Effects of binder mutations on a nanobody modelled against a bacterial plasmid stabilization protein

Target, plasmid stabilization protein (bacterial): MILKNVGSVPQTPIYLPEARNAVKKLPPAIKPSVKHGIERFINHPFDGKELVDELSSFRSIAIGKYRIIYMIIEKQRLIEIYFIGHRRDVYMSFKELLEKINKSPF
Starting binder, a nanobody (VHH): QVKLEESGGGLVQAGGSLRLSCAASERLTAFARMAWFRQAPGAEREFVAVITLLGSKTYYADSVKGRFTISRDNAKVTVYLQMNNLKREDTAVYFCAVREPTITGGRVESFDYWGQGTQVTVSS

Both chains are numbered sequentially from their first residue. No assay stands behind this report: the structures, and every effect on binding, are predicted by a model.

The target site combines helical residues (Pro17, Glu18, Leu97, Leu98, Ile101, Asn102), strand residues (Ile73, Glu80, Tyr82) and a C-terminal stretch ending in Ser104, Pro105 and Phe106. Much of it is hydrophobic, with charged Glu18 and Glu80 towards its edges. In the starting binder, CDR1 lies against Leu16, Ile73, Tyr82 and Ile101, CDR2 against Phe58, Leu98 and Pro105, and CDR3 against Glu18, Leu97, Ile101 and Phe106. Each mutant below is compared with the working design, the best binder up to that point.

The first mutant combines R27M in CDR1, V50L in CDR2 and G106S in CDR3. In the starting binder, Arg27 lies against target Ile73 and forms a salt bridge with Glu80, Val50 touches Pro105 and Phe106, and the backbone of Gly106 hydrogen-bonds to Lys100. Together the mutations are expected to hurt binding, and the starting binder remains the working design. The model does not place the mutant reliably, so its new contacts cannot be described. Methionine has no charge to pair with Glu80, which may contribute, but the three effects cannot be separated.

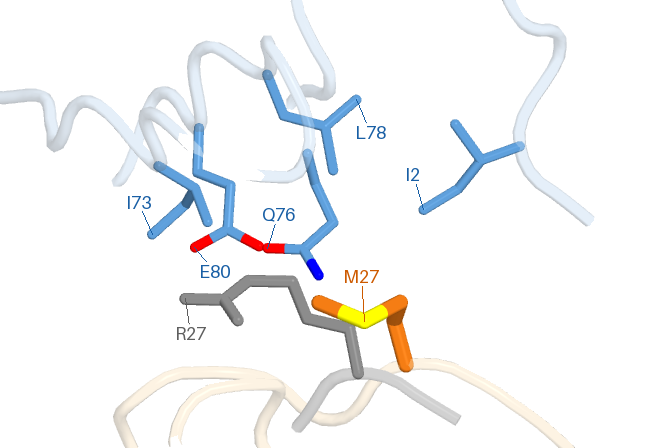
Close-up of R27M, with the old side chain in gray, the new one in orange and target residues, including Ile73 and Glu80, in blue. Only one of the repeated predictions is pictured each time, with dashes for its possible hydrogen bonds; a bond that most other predictions lack is treated as absent in the text.

The next mutant carries L54N in CDR2 with V98L and I103H in CDR3. Leu54 sits against target Phe58 and Leu98, Val98 makes only marginal contact with Phe106, and Ile103 touches Glu18, Leu97 and Ile101. The modelled interface deteriorates greatly, and the working design is unchanged. Again no dependable placement is available. Polar asparagine is probably a poorer match for Phe58 and Leu98 than leucine, though the other two mutations may share the blame.

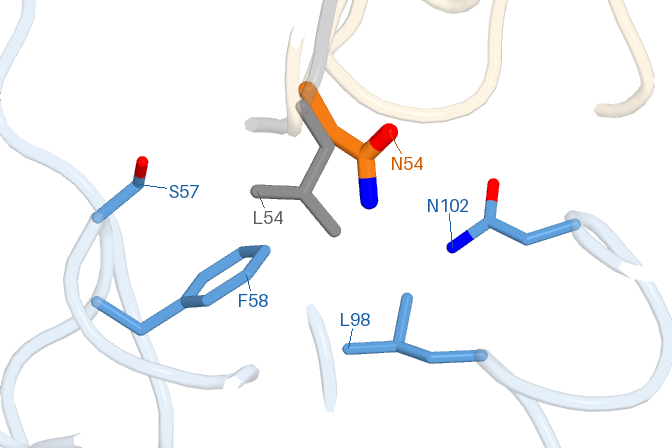
Close-up of L54N with target residues Ser57, Phe58, Leu98 and Asn102.

R99W, in CDR3, is a single mutation. The Arg99 side chain hydrogen-bonds to the backbone of target Phe106 and also lies against that residue. The substitution is expected to hurt, so Arg99 stays. Trp99 finds no lasting contact with the target, and binder Arg33 loses its hydrogen bond to Asn102 and its packing against Ile101 and Phe106, while binder Phe47 gains contact with Phe106. Tryptophan is bulky and uncharged, and it probably cannot replace the polar link that arginine provides here.

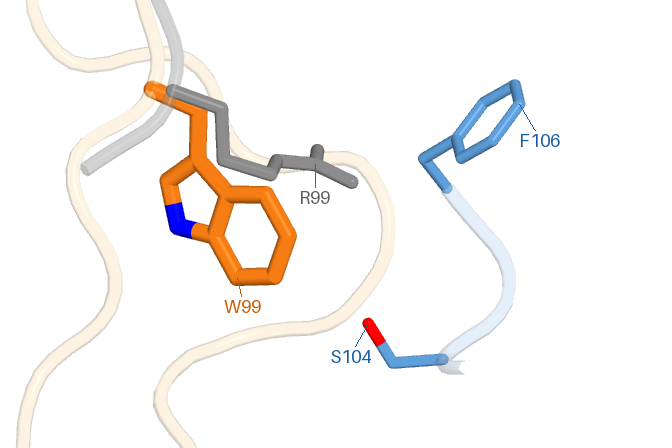
Close-up of R99W with target residues Ser104 and Phe106.

I103T, also in CDR3, replaces a residue that touches target Glu18, Leu97 and Ile101. The predicted effect is close to neutral, and the mutation is not carried forward. Thr103 keeps only the contact with Glu18. Elsewhere, binder Phe47 and Phe111 gain contact with Phe106, while Ala35 and Val50 lose it and Pro101 leaves Ile101. These gains and losses may roughly cancel.

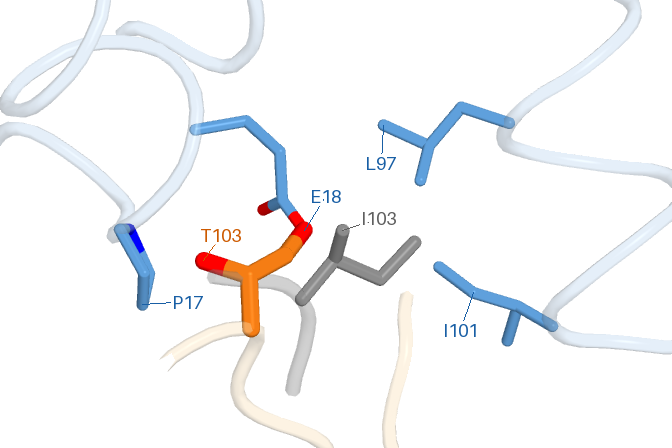
Close-up of I103T with target residues Pro17, Glu18, Leu97 and Ile101.

A triple mutant then joins T29M in CDR1 to V50H and Y59M in CDR2. Thr29 contacts target Leu16, Val50 contacts Pro105 and Phe106, and Tyr59 contacts Pro105. Binding is expected to suffer badly, and the working design stands. The new side chains are not placed with confidence. One plausible factor is the loss of the aromatic ring of Tyr59 beside Pro105, but the mutations were only modelled together.

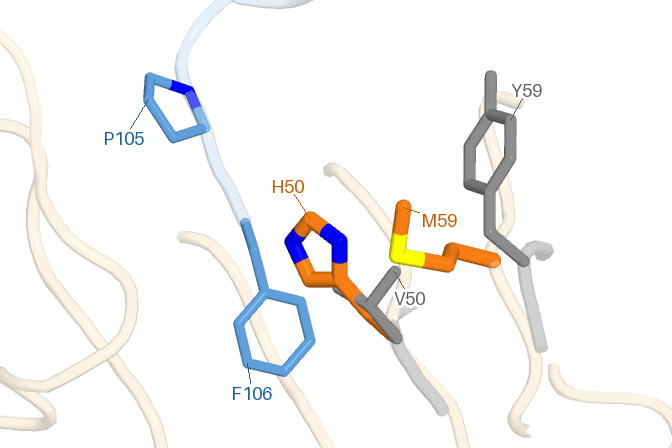
Close-up of V50H and Y59M with target residues Pro105 and Phe106.

R27K and T29A in CDR1 are next combined with Y59I in CDR2. The residues replaced are Arg27, which pairs with target Glu80 and covers Ile73, Thr29 at Leu16, and Tyr59 at Pro105. A large deterioration is predicted, and none of the three is kept. The mutant's contacts are too uncertain to describe. Lys27 would still be positively charged, so lost charge is not an obvious cause; Ile59, like Met59 before it, lacks an aromatic ring, which may matter.

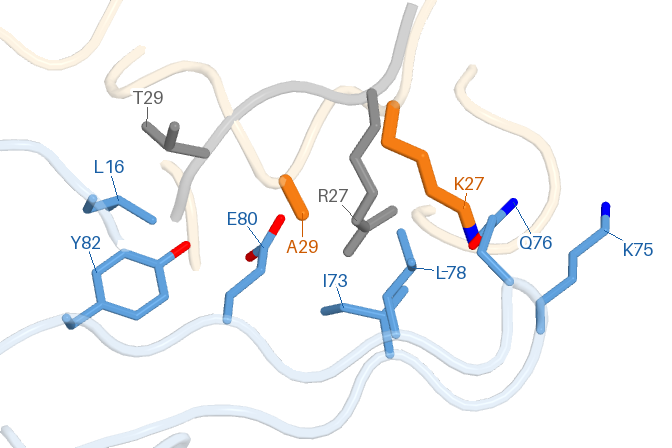
Close-up of R27K and T29A, laid onto the earlier design's pose, with target residues including Leu16, Ile73, Glu80 and Tyr82.

Three CDR1 mutations follow together: T29N, F31L and R33K. Thr29 touches target Leu16; Phe31 spans Leu16, Tyr82, Leu98 and Ile101; Arg33 hydrogen-bonds to Asn102 and to the backbone of Ile101, and lies against Ile101 and Phe106. The modelled interface improves, and this mutant becomes the working design. The binder shifts on the target. Asn29 keeps Leu16, and Leu31 gives up only Leu98. Lys33 loses Asn102 but now hydrogen-bonds to the backbone of Ile101, Ser104 and Phe106, while binder Phe47 reaches Pro105 and Phe106. The wider polar grip of Lys33 on the C-terminal stretch is a likely contributor, though not an isolated one.

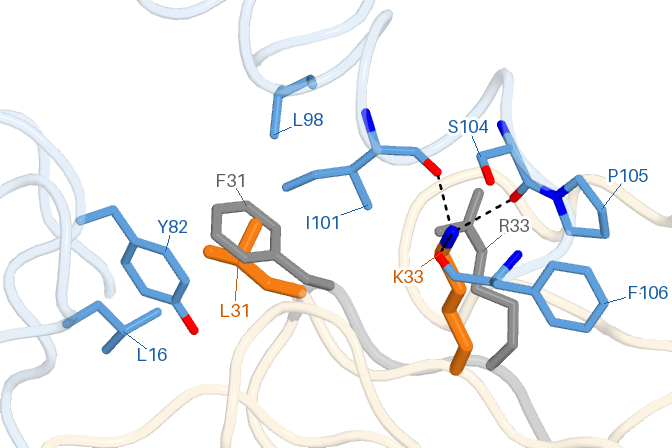
Close-up of R33K and F31L with target residues including Leu16, Tyr82, Ile101, Ser104 and Phe106.

On this new background, L31F restores the original residue, alongside K33F in CDR1 and V50W in CDR2. Leu31 touches target Leu16, Tyr82 and Ile101, Lys33 makes the backbone hydrogen bonds just described, and Val50 touches Pro105. The combination is expected to hurt, and the working design keeps Leu31, Lys33 and Val50. Phe31 reaches Phe94 and Leu98 but leaves Leu16; Phe33 contacts Ile101, Pro105 and Phe106; Trp50 still touches Pro105. The binder shifts again, and Phe47 loses both of its contacts. Phenylalanine cannot make the side-chain hydrogen bonds of Lys33, which may explain part of the loss.

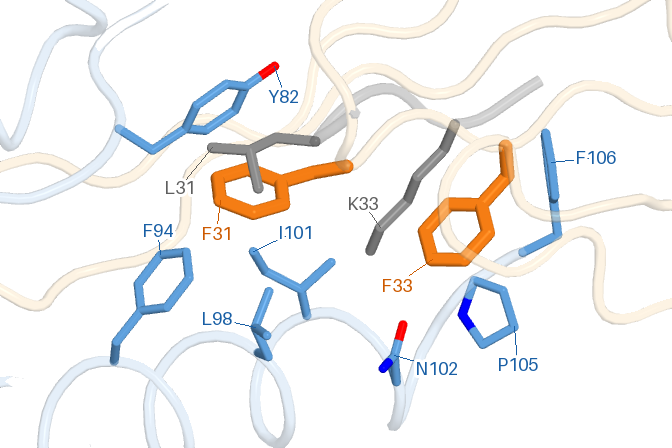
Close-up of L31F and K33F with target residues including Tyr82, Leu98, Ile101, Pro105 and Phe106.

L54F is a single mutation in CDR2, at the residue resting on target Phe58 and Leu98. It is expected to help, and Phe54 enters the working design. The new side chain keeps both contacts and adds Glu54 of the target, although binder Phe47 loses Pro105. The larger aromatic ring probably covers more of this hydrophobic patch.

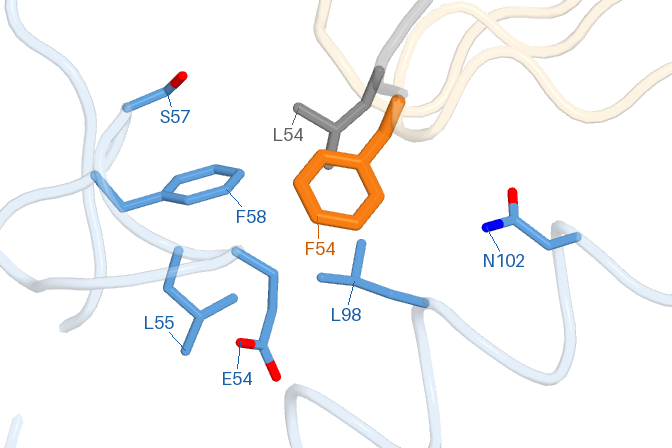
Close-up of L54F with target residues including Glu54, Phe58, Leu98 and Asn102.

A further triple mutant comprises A30S in CDR1, T52N in CDR2 and F111Y in CDR3. Ala30 touches target Phe58 and Tyr82, and its backbone hydrogen-bonds to Tyr82; Thr52 hydrogen-bonds to Asn102; Phe111 lies against Phe106. The predicted loss is large, leaving the working design as it was. No trustworthy placement shows what the new residues do, and the contacts do not reveal which mutation is responsible.

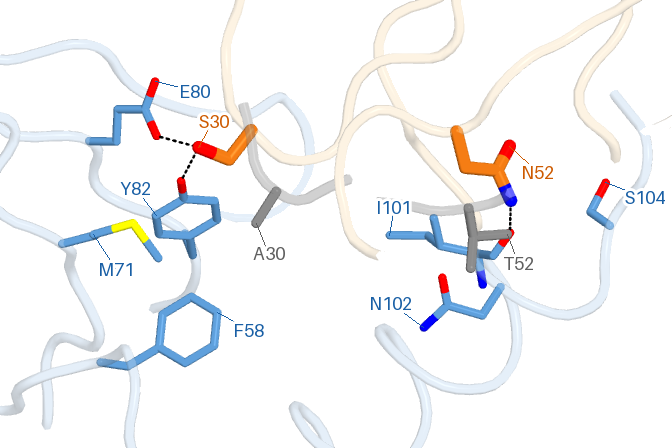
Close-up of A30S and T52N with target residues including Phe58, Tyr82, Ile101 and Asn102.

Y59F in CDR2 is modelled with P101D and I103T in CDR3. Tyr59 now hydrogen-bonds to the backbone of target Asn102 and Lys103 and also touches Pro105; Pro101 touches Pro17; Ile103 has no lasting contact in this pose. The modelled interface improves, and all three mutations are carried forward. Phe59 loses the hydrogen bonds but covers Asn102, Lys103, Ser104 and Pro105. Asp101 stays at Pro17, Thr103 meets Pro17 and Glu18, and neighbouring Thr102 hydrogen-bonds to Glu18. Better contact around Glu18 may outweigh the bonds lost at position 59, but the individual contributions are unknown.

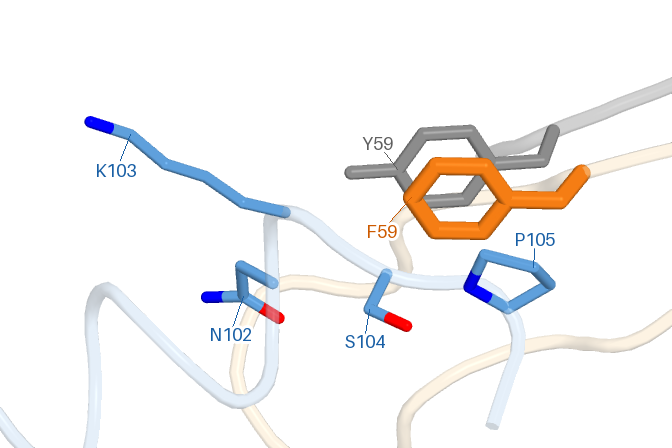
Close-up of Y59F with target residues Asn102, Lys103, Ser104 and Pro105.

A30L enlarges a small CDR1 residue that touches target Tyr82 and hydrogen-bonds to it through its backbone. Little change is predicted, and Ala30 is retained. Leu30 preserves the backbone bond and adds contact with Phe58 and Met71. The contacts do not explain why this extra hydrophobic coverage brings no clear gain.

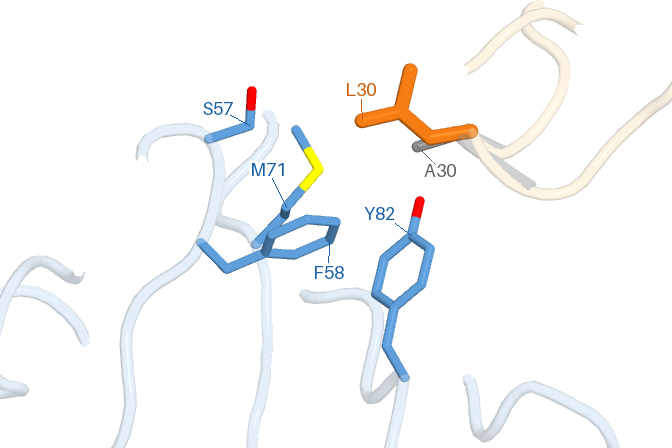
Close-up of A30L with target residues Ser57, Phe58, Met71 and Tyr82.

F111L tests, on its own, the CDR3 phenylalanine that lies against target Phe106. The modelled interface deteriorates greatly, and Phe111 stays. Leu111 has no lasting contact with the target, and Lys33 loses its hydrogen bond to the backbone of Phe106. Leucine is smaller and not aromatic, so it probably cannot hold Phe106 as phenylalanine does.

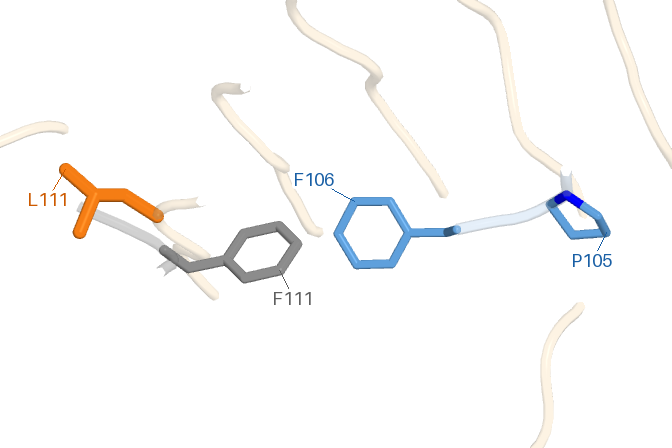
Close-up of F111L with target residues Pro105 and Phe106.

The same position changes again in a mutant with R27Y in CDR1 and G106S and F111W in CDR3. Arg27 still pairs with target Glu80 and covers Ile73, Gly106 is only marginally in contact with Phe106, and Phe111 lies firmly against it. Binding is expected to be hurt severely, and the working design does not change. Tyr27 touches Ile73, Gln76 and Glu80 but has no charge for a salt bridge. Trp111 keeps only a trace of contact with Phe106, and Phe54 loses a backbone hydrogen bond to Asn102. The lost salt bridge and the weakened Phe106 contact are both plausible causes.

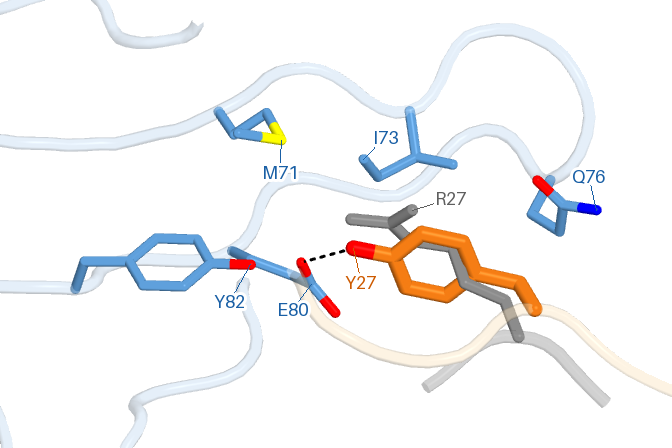
Close-up of R27Y with target residues including Met71, Ile73, Gln76, Glu80 and Tyr82.

R107Q, in CDR3, alters a residue with only slight contact with target Phe106. The prediction is essentially level, and Arg107 is kept. Gln107 has the same slight contact, while binder Arg99 moves against Phe106. A residue so little involved in the interface probably has little influence on it.

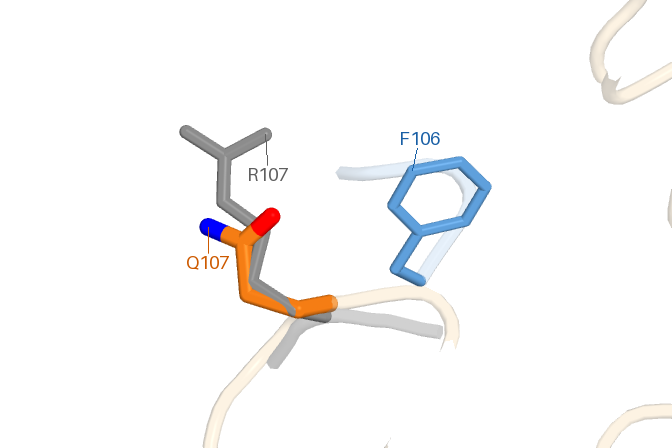
Close-up of R107Q with target residue Phe106.

A30R in CDR1 is combined with G55Y and F59L in CDR2. Ala30 contacts target Tyr82, partly through its backbone, Gly55 is just within reach of Asn102, and Phe59 covers Asn102, Lys103, Ser104 and Pro105. The mutant is expected to bind much less well, and it is not adopted. Arg30 keeps the Tyr82 contacts and adds Met71 and a hydrogen bond to Ser57; Tyr55 hydrogen-bonds to the backbone of Glu54. Leu59, however, touches only Ser104 and Pro105, and Phe54 loses its backbone bond to Asn102. The smaller, non-aromatic Leu59 may therefore cost more than the new contacts return.

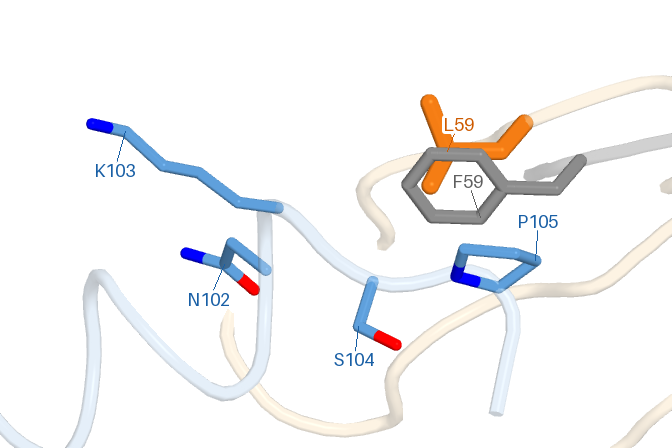
Close-up of F59L with target residues Asn102, Lys103, Ser104 and Pro105.

The best design overall is therefore the one that gained Y59F, P101D and I103T. It differs from the starting binder by T29N, F31L, R33K, L54F, Y59F, P101D and I103T, and its predicted improvement over that binder is large.

Final binder: QVKLEESGGGLVQAGGSLRLSCAASERLNALAKMAWFRQAPGAEREFVAVITLFGSKTFYADSVKGRFTISRDNAKVTVYLQMNNLKREDTAVYFCAVREDTTTGGRVESFDYWGQGTQVTVSS

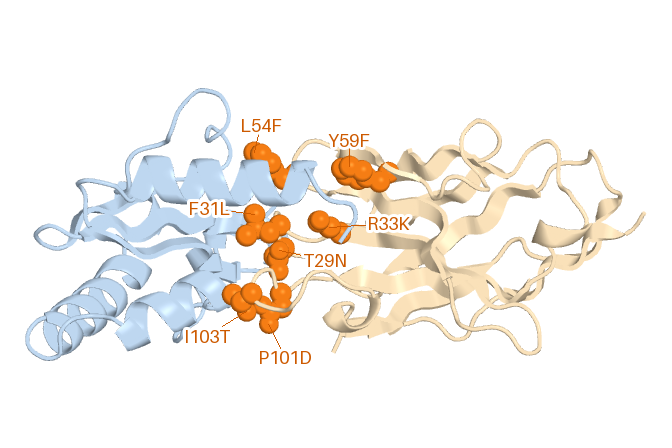
The whole final complex, with the target in pale blue, the binder in pale orange and the side chains that differ from the starting binder as orange spheres.

For this target, the predictions favor a binder that holds the C-terminal stretch from Ile101 to Phe106 with both aromatic and polar side chains. Phe111 is the clearest requirement: leucine alone is very costly there, and tyrosine and tryptophan appear only in mutants that fare badly. Arg99 is preferable to tryptophan. Lys33, with its hydrogen bonds to the target backbone, belongs to a favorable set, whereas Phe33 belongs to an unfavorable one. At position 59 an aromatic residue looks best, since methionine, isoleucine and leucine all occur in strongly unfavorable combinations.

In CDR2, a large hydrophobic residue at position 54 suits Phe58 and Leu98, and phenylalanine is favored over leucine by a direct comparison. Val50 is best left alone, as leucine, histidine and tryptophan all appear in losing sets. In CDR1, Arg27 is worth keeping opposite Glu80, although its replacements were never tested singly. Asn29 and Leu31 come from a favorable set, without separate proof. Position 30 tolerates leucine but gains nothing clear from it.

Near Pro17 and Glu18, Asp101 and Thr103 work as part of a group; threonine at 103 was neutral by itself in an earlier background. Position 107 appears permissive. The main things to avoid are losing the aromatic contact with Phe106, placing a polar residue against the Phe58 and Leu98 patch, and giving up side-chain hydrogen bonds to the C-terminal backbone without compensating contacts.